# Designing an antibody Fv against a LytR/AlgR family response regulator

The target is a LytR/AlgR family response regulator transcription factor from Butyricimonas, possibly just one domain of it.

Target sequence: MNKIDNSIDHHDPFGFFVRQGDFQRKCYYSEILWVEADRCYSDIYRKGKSRISVVHPMASVEQMLPKEWFMRIHRSYIVNLRFVDGFVGNSVCIGEKMLPISAPYKENLYAYFHFLDSLRRKKCGNKS

Starting Fv, numbered sequentially along each chain: VH: EVQLQESGPSLVKPSQTLSLTCSVTGDSITSNAWNWIRKFPGNKLEYMGYIDYEGSTGYNPSLESRISITRDTSKNQYYLQLNSVTTEDTATYFCARLNDNGAIDYWGQGTTLTVSS VL: QAVVTQESALTTSPGETVTLTCRSSTGAVTESNHANWVQEKPDHLFTGLIGGTSNRLPGVPARFSGSLIGDKAALTITGAQTEDEAIYFCALRFHKSDVFGGGTKLTVL

Predicted complex (target, then binder):
């Protein structure tokens, strides 16, 4: 069976649409801070904008998120890796918000980031 | 078909802890979200809280200091614990399912609890 | 905390169209409130009708529809029937919790 070769497979690299009533609202990846599960709903938290709530479980929203930008860190949280600016205890920080990391996600999350204190320490001093 | 049934005491003294059980048949509590809702004398409904398919909970802010919802997936049951009850907690208590279309579709028949000295 | 307000009572006749409304004290009701409509018949018989503002549950008659009208959620019964006489509650979702309205007693004469 011959497949017709499409010269370019175009996907909108900037976001995806969610239906809210008769309106299709665009969710820009650059504005999404984290996604939070709430029962069978998902809340999409955005930088400088009100959150968007959808009647979709978080696993469905996760399918719309590029994996190079977003990672699930907890059964209830997906973070935008570009906005992670701290770690404390078993939590990531996005600004002043602390989001918990659960055990199944911890290794992959820490492996994504570079930690200076994980490197073999070079000595300070004079050459001998 | 999905059925929910509440069980527990009908009378509790003030300052004690209310404990109720919801038994679920026809669906697994490892899917959907599972709620406790109560109806007061005078016909006011109050959403109390939930436990979802992964075991995460959320509570009405007015109850958060004294409510706990837990589950036992092997028995397909979920539970309500309400601490330090007063006469204002006298109500009919319902368990109810929130489905993945965002609807509270199936309810138990309710169990009436009176808080009295 | 938000207060959700419904009409206390409405009267209609068989075959008429009736609309029940659900208002929030915090502002306009939006799709993010995921309005729910439930029916209560005698002896605490609750059944779900609508979730997510407009998603009619399987088995619910097509005469029931949910929508947003102006700043409110609405339940419309197109061609009311005598068995539709019941109390109808709306619930509006707020973060990880819901708030119920006071219920509307619908009489079908």
């Amino acid at each position: 069976m011959n497949k017709i070769d499409n010269s370019i497979d175009h996907h909108d690299p900037f976001g995806f649409f969610v239906r809210q009533g008769d309106f299709q609202r665009k969710c820009y990846y650059s504005e999404i801070l984290w996604v939070e599960a709430d029962r069978c709903y998902s809340d999409i938290y955005r930088k400088g904008k009100s959150r968007i709530s959808v009647v979709h479980p978080m696993a469905s929203v996760e399918q719309m998120l590029p994996k190079e930008w977003f990672m699930r860190i907890h059964r209830s949280y997906i973070v935008n890796l570009r906005f992670v600016d701290g770690f404390v205890g078993n939590s990531v920080c996005i600004g002043e918000k602390m989001l918990p990391i659960s055990a199944p996600y911890k290794e992959n999350l820490y492996a994504y980031f570079h930690f200076l204190d994980s490197l073999r320490r070079k000595k300070c001093g004079n050459k001998s | 078909e999905v059925q929910l049934q509440e069980s527990g005491p009908s009378l509790v003294k003030p300052s004690q802890t209310l404990s109720l059980t919801c038994s679920v048949t026809g669906d697994s509590i490892t899917s959907n979200a599972w709620n406790w809702i109560r109806k007061f004398p005078g016909n006011k409904l109050e959403y109390m809280g939930y436990i979802d398919y992964e075991g995460s909970t959320g509570y009405n802010p007015s109850l958060e200091s004294r409510i706990s919802i837990t589950r036992d997936t092997s028995k397909n049951q979920y539970y309500l614990q309400l601490n330090s009850v007063t006469t204002e907690d006298t109500a009919t208590y319902f368990c109810a399912r929130l489905n993945d279309n965002g609807a509270i579709d199936y309810w138990g028949q309710g169990t009436t609890l009176t808080v009295s000295s | 905390q938000a207060v959700v307000t419904q009409e206390s009572a409405l009267t209609t006749s068989p075959g008429e169209t009736v609309t029940l409304t659900c208002r929030s004290s915090t502002g306009a009701v939006t799709e993010s409130n995921h309005a729910n409509w439930v029916q209560e018949k005698p002896d605490h018989l609750f059944t779900g009708l609508i979730g997510g503002t407009s998603n009619r549950l399987p088995g619910v008659p097509a005469r029931f529809s949910g929508s947003l009208i102006g700043d409110k959620a609405a339940l419309t019964i197109t061609g009311a029937q005598t068995e539709d006489e019941a109390i109808y509650f709306c619930a509006l979702r707020f973060h990880k919790s819901d708030v119920f309205g006071g219920g509307t007693k619908l009489t079908v004469l």

All structures and binding outcomes here are computed predictions, and none has been measured.

## 1. Heavy G102F

Heavy G102F is predicted to destabilize the complex severely compared with the starting design. Gly102, in CDR-H3, only grazes target Tyr41 and Val55, and with phenylalanine there the model finds no reliable binding pose. An aromatic ring could in principle suit those neighbours, but there is probably too little room for one. The starting design remains the current lead.

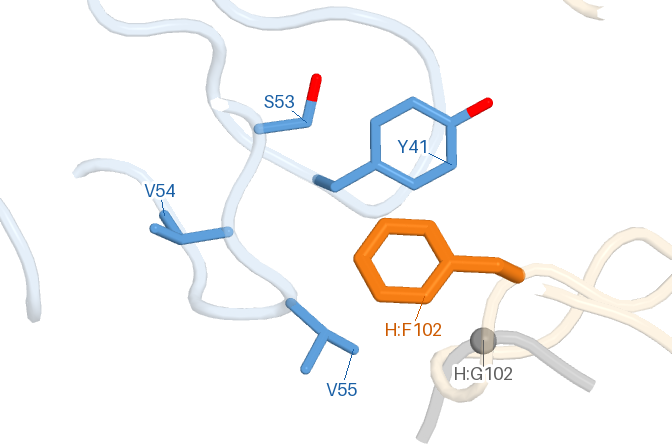
Heavy G102F, with the old side chain in gray, the new one in orange, and target Tyr41, Ser53, Val54 and Val55 in blue. These views use one predicted model apiece and draw its polar contacts as dashes; the text counts only contacts that most of the models share.

## 2. Light S97N

With light S97N, the modelled interface is essentially unchanged. Ser97 in CDR-L3 just brushes target Arg39, and asparagine does the same. One small polar side chain stands in for another without finding a new partner, and the current lead keeps serine.

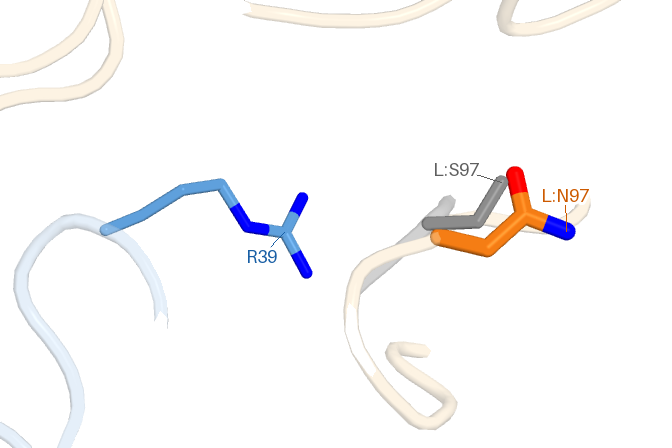
Light S97N beside target Arg39.

## 3. Heavy A33Q

Heavy A33Q makes the modelled interface deteriorate. Ala33 in CDR-H1 rests against target Arg39, whereas glutamine lies against target Cys40 and hydrogen-bonds to its backbone. Meanwhile, heavy Tyr47 loses its hydrogen bond to Arg39, heavy Leu98 loses its packing there, and heavy Glu54 stops packing against target Arg75. The longer side chain seems to cost its neighbours more than it gains, so alanine stays.

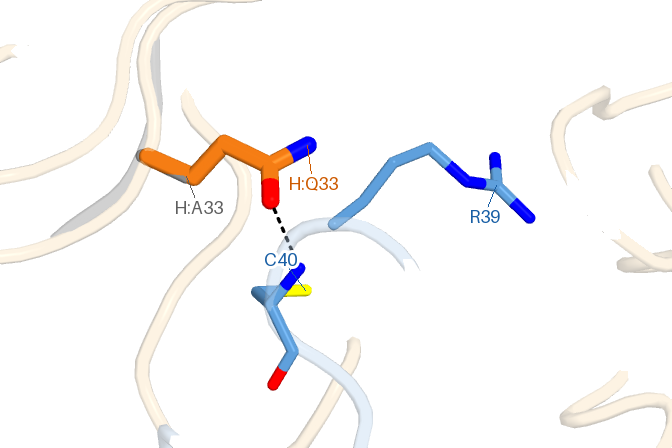
Heavy A33Q near target Arg39 and Cys40, with the old binder overlaid on the new pose.

## 4. Light S32N

Light S32N is predicted to stabilize the complex. Ser32 in CDR-L1 hardly reaches target Ser53. Asparagine packs against it and hydrogen-bonds to the backbone of target Arg51 and Ser53. An amide reaches farther than a serine hydroxyl and can both donate and accept hydrogen bonds, which plausibly suits this stretch of backbone. Although light His95 loses its hydrogen bond to target Glu36, the variant becomes the current lead.

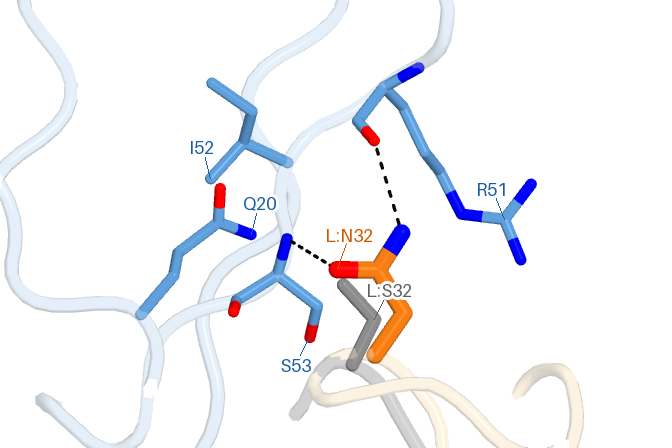
Light S32N with target Gln20, Arg51, Ile52 and Ser53.

## 5. Heavy Y50N and G102P

When heavy Y50N and G102P are made together, the modelled interface improves. In CDR-H2, Tyr50 lies against target Arg39, while the smaller asparagine sits against target Cys40. In CDR-H3, proline turns glycine's glancing contacts into real packing on target Tyr41.

The pose also shifts. Heavy Ala33 moves from Arg39 to Cys40, heavy Asp52 joins it, and heavy Tyr47 now packs against Arg39. Heavy Leu98 gives up its packing on Arg39, and light Glu31 its packing on target Gln20. Less bulk at 50 may let the heavy chain settle around Cys40, and proline may stiffen its loop, but this step cannot separate their effects. Both replacements enter the current lead.

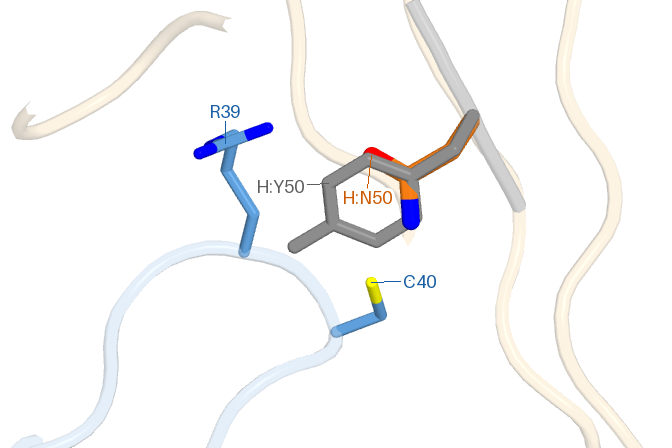
Heavy Y50N near target Arg39 and Cys40, with the old binder overlaid on the new pose.

## 6. Heavy A33N and N50Y

Combining heavy A33N with N50Y is predicted to destabilize the complex strongly. Both positions contact target Cys40 in the current lead. Asn33 now spans target Arg39 and Cys40, while the restored Tyr50 returns to Arg39. Heavy Tyr47 loses both its hydrogen bond and its packing with Arg39, and heavy Asp52 leaves Cys40. Enlarging both side chains probably crowds this target loop, though the pair alone cannot show which matters more. Neither is kept.

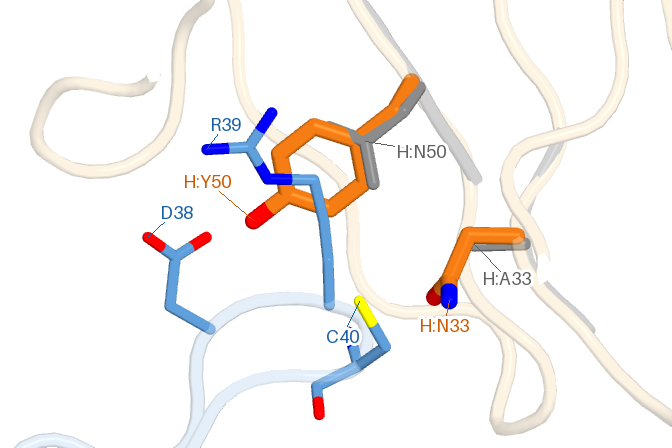
Heavy A33N and N50Y near target Asp38, Arg39 and Cys40, with the old binder overlaid on the new pose.

## 7. Heavy E54L

The modelled interface improves with heavy E54L. In the current lead, Glu54 of CDR-H2 lies against target Pro57. Leucine keeps that contact, and heavy Asp52 now packs against Pro57 too. A proline ring offers a carboxylate no hydrogen-bond donor or opposite charge, so a nonpolar side chain is probably the better partner. Leu54 joins light Asn32, heavy Asn50 and heavy Pro102 in the current lead.

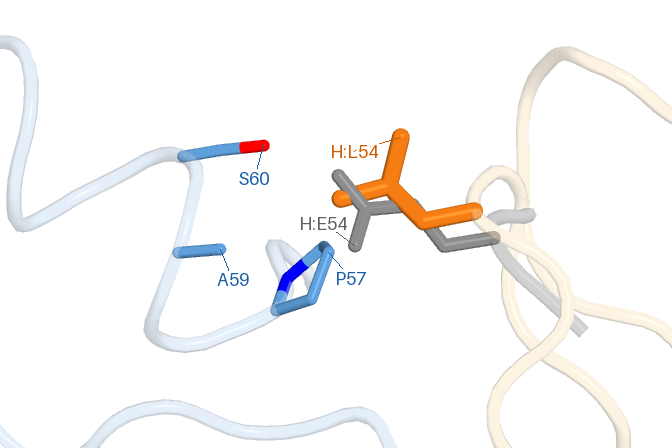
Heavy E54L with target Pro57, Ala59 and Ser60.

## 8. Heavy N50Y and P102G

Heavy N50Y and P102G restore the starting residues at both positions, and the modelled interface deteriorates. Tyr50 contacts target Arg39 instead of Cys40, and Gly102 only skims target Tyr41 and Val55. The pose shifts, taking heavy Ala33 and Asp52 from Cys40 to Arg39, while heavy Tyr47 loses its packing on Arg39. A new hydrogen bond from heavy Tyr53 to the backbone of target Met58 evidently does not compensate. This supports the pair from step 5, and the current lead retains both.

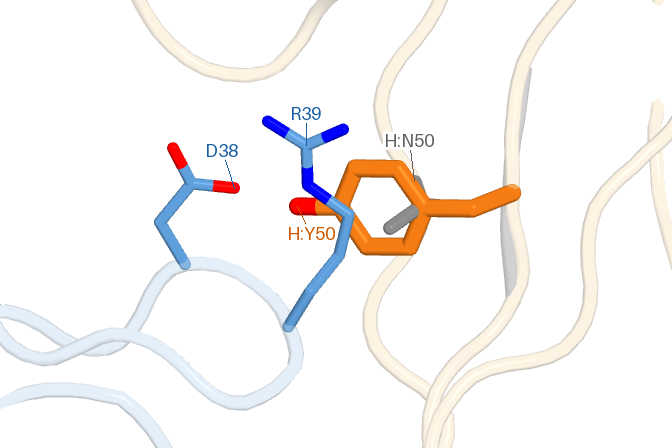
Heavy N50Y near target Asp38 and Arg39, with the old binder overlaid on the new pose.

## 9. Heavy G55N

Heavy G55N is predicted to destabilize the complex by a wide margin. Neither glycine nor asparagine at this CDR-H2 position has a lasting contact with the target, so the effect looks indirect. Heavy Tyr47, Asp52 and Tyr53 lose their packing on target Arg39, Cys40 and His56, respectively, although light His34 gains packing on target Ser53. Glycine may permit a backbone turn that positions the rest of the loop. It stays in the current lead.

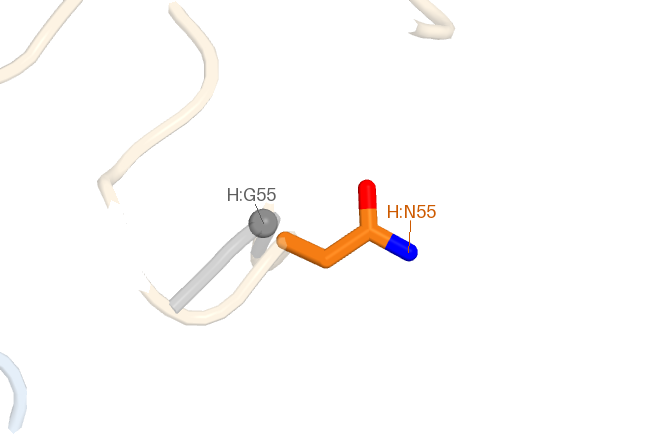
Heavy G55N, with no target residue close enough to be drawn.

## 10. Heavy G55N and P102G

With heavy G55N and P102G together, the modelled interface deteriorates. Asn55 now brushes target Arg75, and Gly102 trades proline's packing on target Tyr41 for faint contacts with Cys40, Tyr41 and Val55. In the shifted pose, heavy Ala33 and Asn50 move from Cys40 to target Arg39. Heavy Asp52 hydrogen-bonds to the Arg39 backbone, while heavy Tyr47 stops packing on that residue.

The setback is smaller than with G55N alone, so proline is not helpful in every setting. Perhaps a more flexible CDR-H3 lets the binder adjust. The current lead is unchanged.

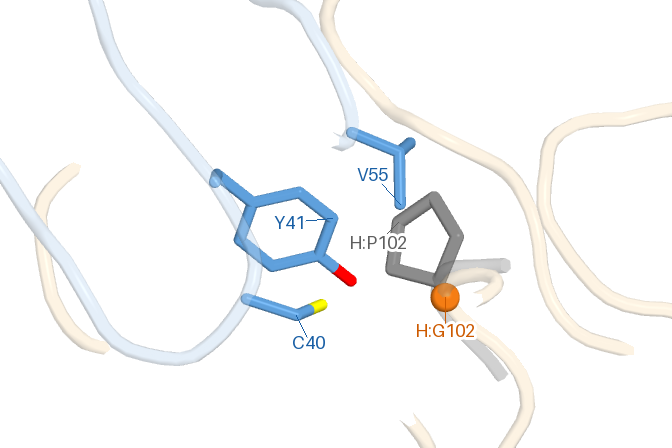
Heavy P102G near target Cys40, Tyr41 and Val55, with the old binder overlaid on the new pose.

## 11. Heavy N50Y

On its own, heavy N50Y is predicted to destabilize the complex. Tyrosine covers both target Arg39 and Cys40, where asparagine contacts only Cys40, and light His95 gains a hydrogen bond to target Asp38. However, heavy Tyr47 loses its hydrogen bond and packing with Arg39, and heavy Asp52 comes off Cys40. This step isolates position 50 and supports keeping asparagine, probably because it leaves room for its neighbours to reach the target.

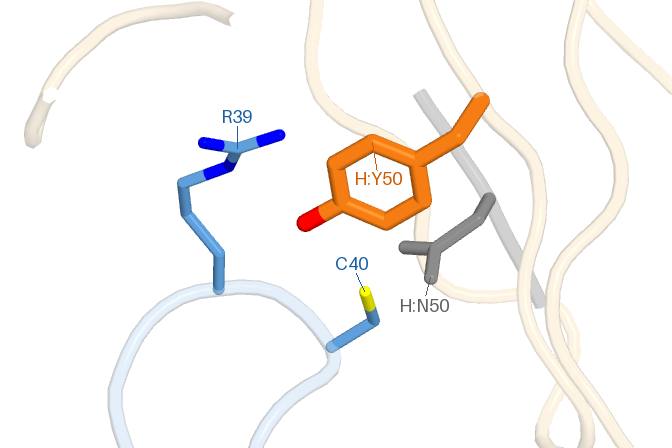
Heavy N50Y with target Arg39 and Cys40.

## 12. Heavy A33N

The modelled interface deteriorates with heavy A33N alone. Asparagine packs against target Cys40 just as alanine does, without adding a hydrogen bond. Light Arg93 and His95 gain packing on target Asp38, and Arg93 is no longer close to the like charge of target Arg51, but heavy Leu98 loses its packing on target Tyr41. These mixed changes do not clearly explain the result. Taken with step 3, it suggests a preference for a small nonpolar residue, and Ala33 is retained.

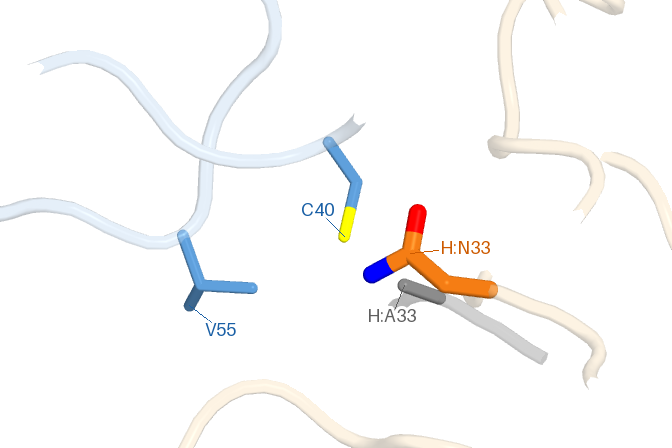
Heavy A33N with target Cys40 and Val55.

## 13. Light R93L

Light R93L is predicted to destabilize the complex drastically. Arg93 in CDR-L3 forms salt bridges with target Asp38 and Asp43, hydrogen-bonds to target Ser53 and packs against target Tyr41. With leucine, no dependable pose emerges. The replacement removes a positive charge from the vicinity of target Arg39 and Arg51, but leucine can supply none of the polar interactions, which appear to matter much more. The current lead keeps arginine.

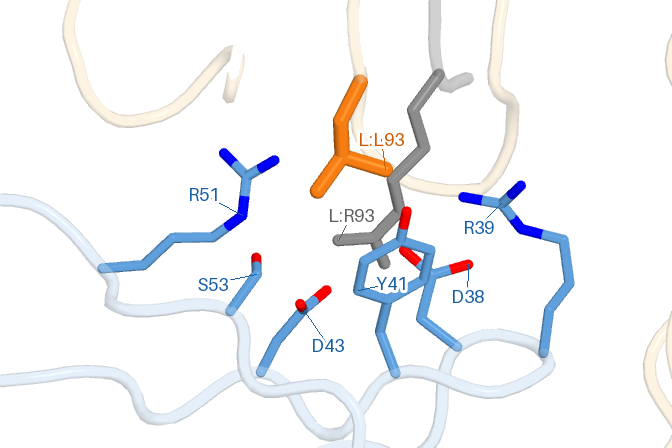
Light R93L among target Asp38, Arg39, Tyr41, Asp43, Arg51 and Ser53.

## 14. Heavy N50Y and G55N

Pairing heavy N50Y with G55N makes the modelled interface deteriorate sharply. Tyr50 goes beyond asparagine's contact with target Cys40, packing against both Arg39 and Cys40 and hydrogen-bonding to their backbone. Position 55 still has no stable target contact. Once again, heavy Tyr47 loses its hold on Arg39 and heavy Asp52 leaves Cys40. Each replacement is unfavorable alone, and the tyrosine's new hydrogen bonds do not rescue the pair, so neither is adopted.

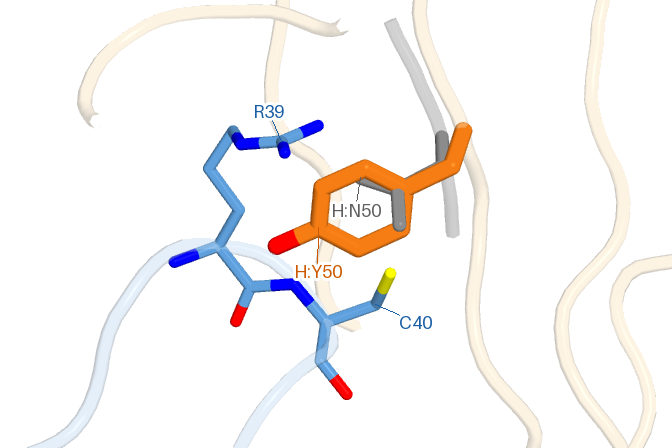
Heavy N50Y beside target Arg39 and Cys40.

## 15. Light N32T

Light N32T is predicted to destabilize the complex. In the current lead, Asn32 packs against target Arg51 without the hydrogen bonds seen in step 4. Threonine packs there too, so the contacts do not explain the difference. Since asparagine outperforms both serine and threonine, the reach or shape of its amide may matter. Asn32 stays.

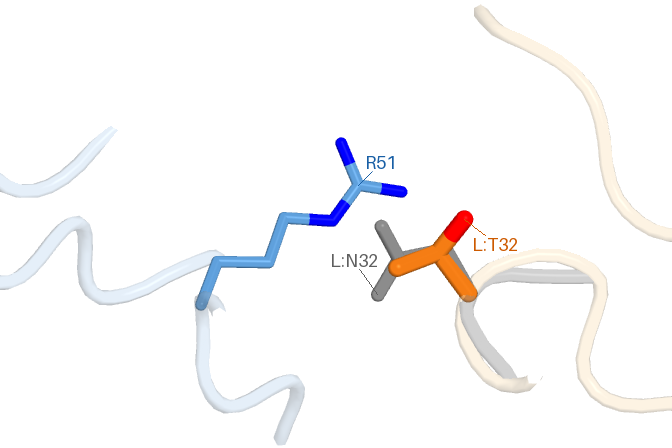
Light N32T next to target Arg51.

## 16. Light S97Y

With light S97Y, the modelled interface deteriorates badly. Serine has only a marginal contact with target Arg39, yet tyrosine leaves the model unable to place the binder with confidence. Asparagine is tolerated here in step 2, so the likely problem is the ring's bulk, which may clash or distort CDR-L3. The replacement is dropped.

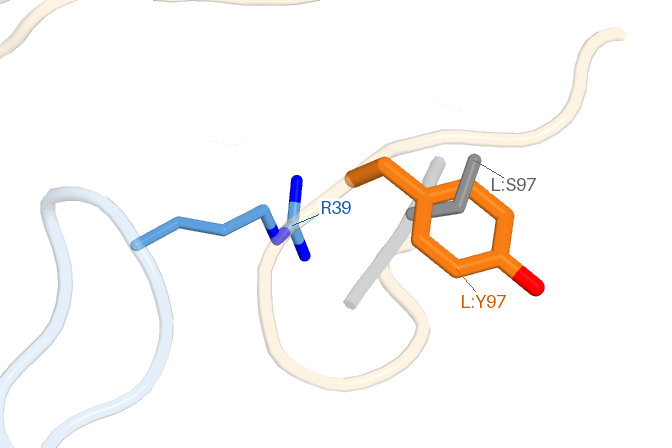
Light S97Y near target Arg39, with the variant overlaid on the earlier design's pose.

## The resulting design

The best design overall comes from step 7 and carries light S32N with heavy Y50N, E54L and G102P. It is predicted to form a far more stable complex than the starting Fv, and its interface is modelled with confidence.

Final sequence: VH: EVQLQESGPSLVKPSQTLSLTCSVTGDSITSNAWNWIRKFPGNKLEYMGNIDYLGSTGYNPSLESRISITRDTSKNQYYLQLNSVTTEDTATYFCARLNDNPAIDYWGQGTTLTVSS VL: QAVVTQESALTTSPGETVTLTCRSSTGAVTENNHANWVQEKPDHLFTGLIGGTSNRLPGVPARFSGSLIGDKAALTITGAQTEDEAIYFCALRFHKSDVFGGGTKLTVL

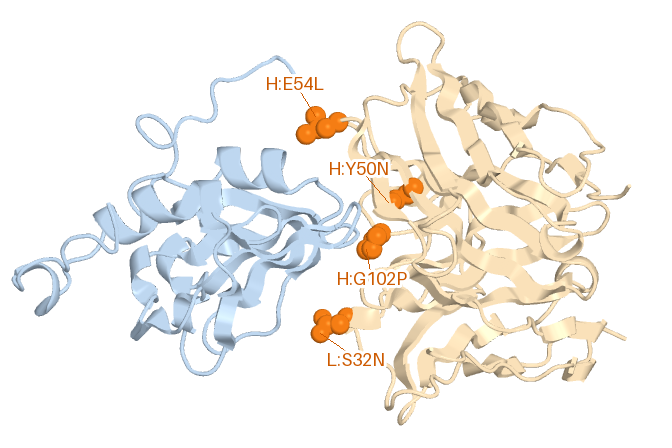
The whole final complex, with the target in pale blue, the binder in pale orange and the side chains that differ from the start as orange spheres.

## What this target wants from a binder

The predictions favor a binder that surrounds the target's stretch from Asp38 to Tyr41. On the light chain, they favor arginine at 93 to pair with target Asp38 and Asp43, and asparagine at 32 beside target Arg51. Other modelled contacts, not tested by replacement, include light Asp98 and heavy Tyr47 with target Arg39, light His34 with target Tyr41 and Ser53, heavy Tyr53 with target His56 and Ser60, and heavy Asp100 with target Arg19.

On the heavy chain, the predictions favor compact residues around target Cys40, namely Ala33 and Asn50, along with nonpolar Leu54 against target Pro57 and glycine at 55. Pro102 fits against target Tyr41, although its own benefit is not established.

They argue against large rings at heavy 50, heavy 102 and light 97, amides at heavy 33 and 55, threonine at light 32, and leucine in place of light Arg93. Around target Arg39 and Cys40 especially, a replacement that adds contacts of its own can still be predicted to destabilize the complex when its neighbours lose theirs.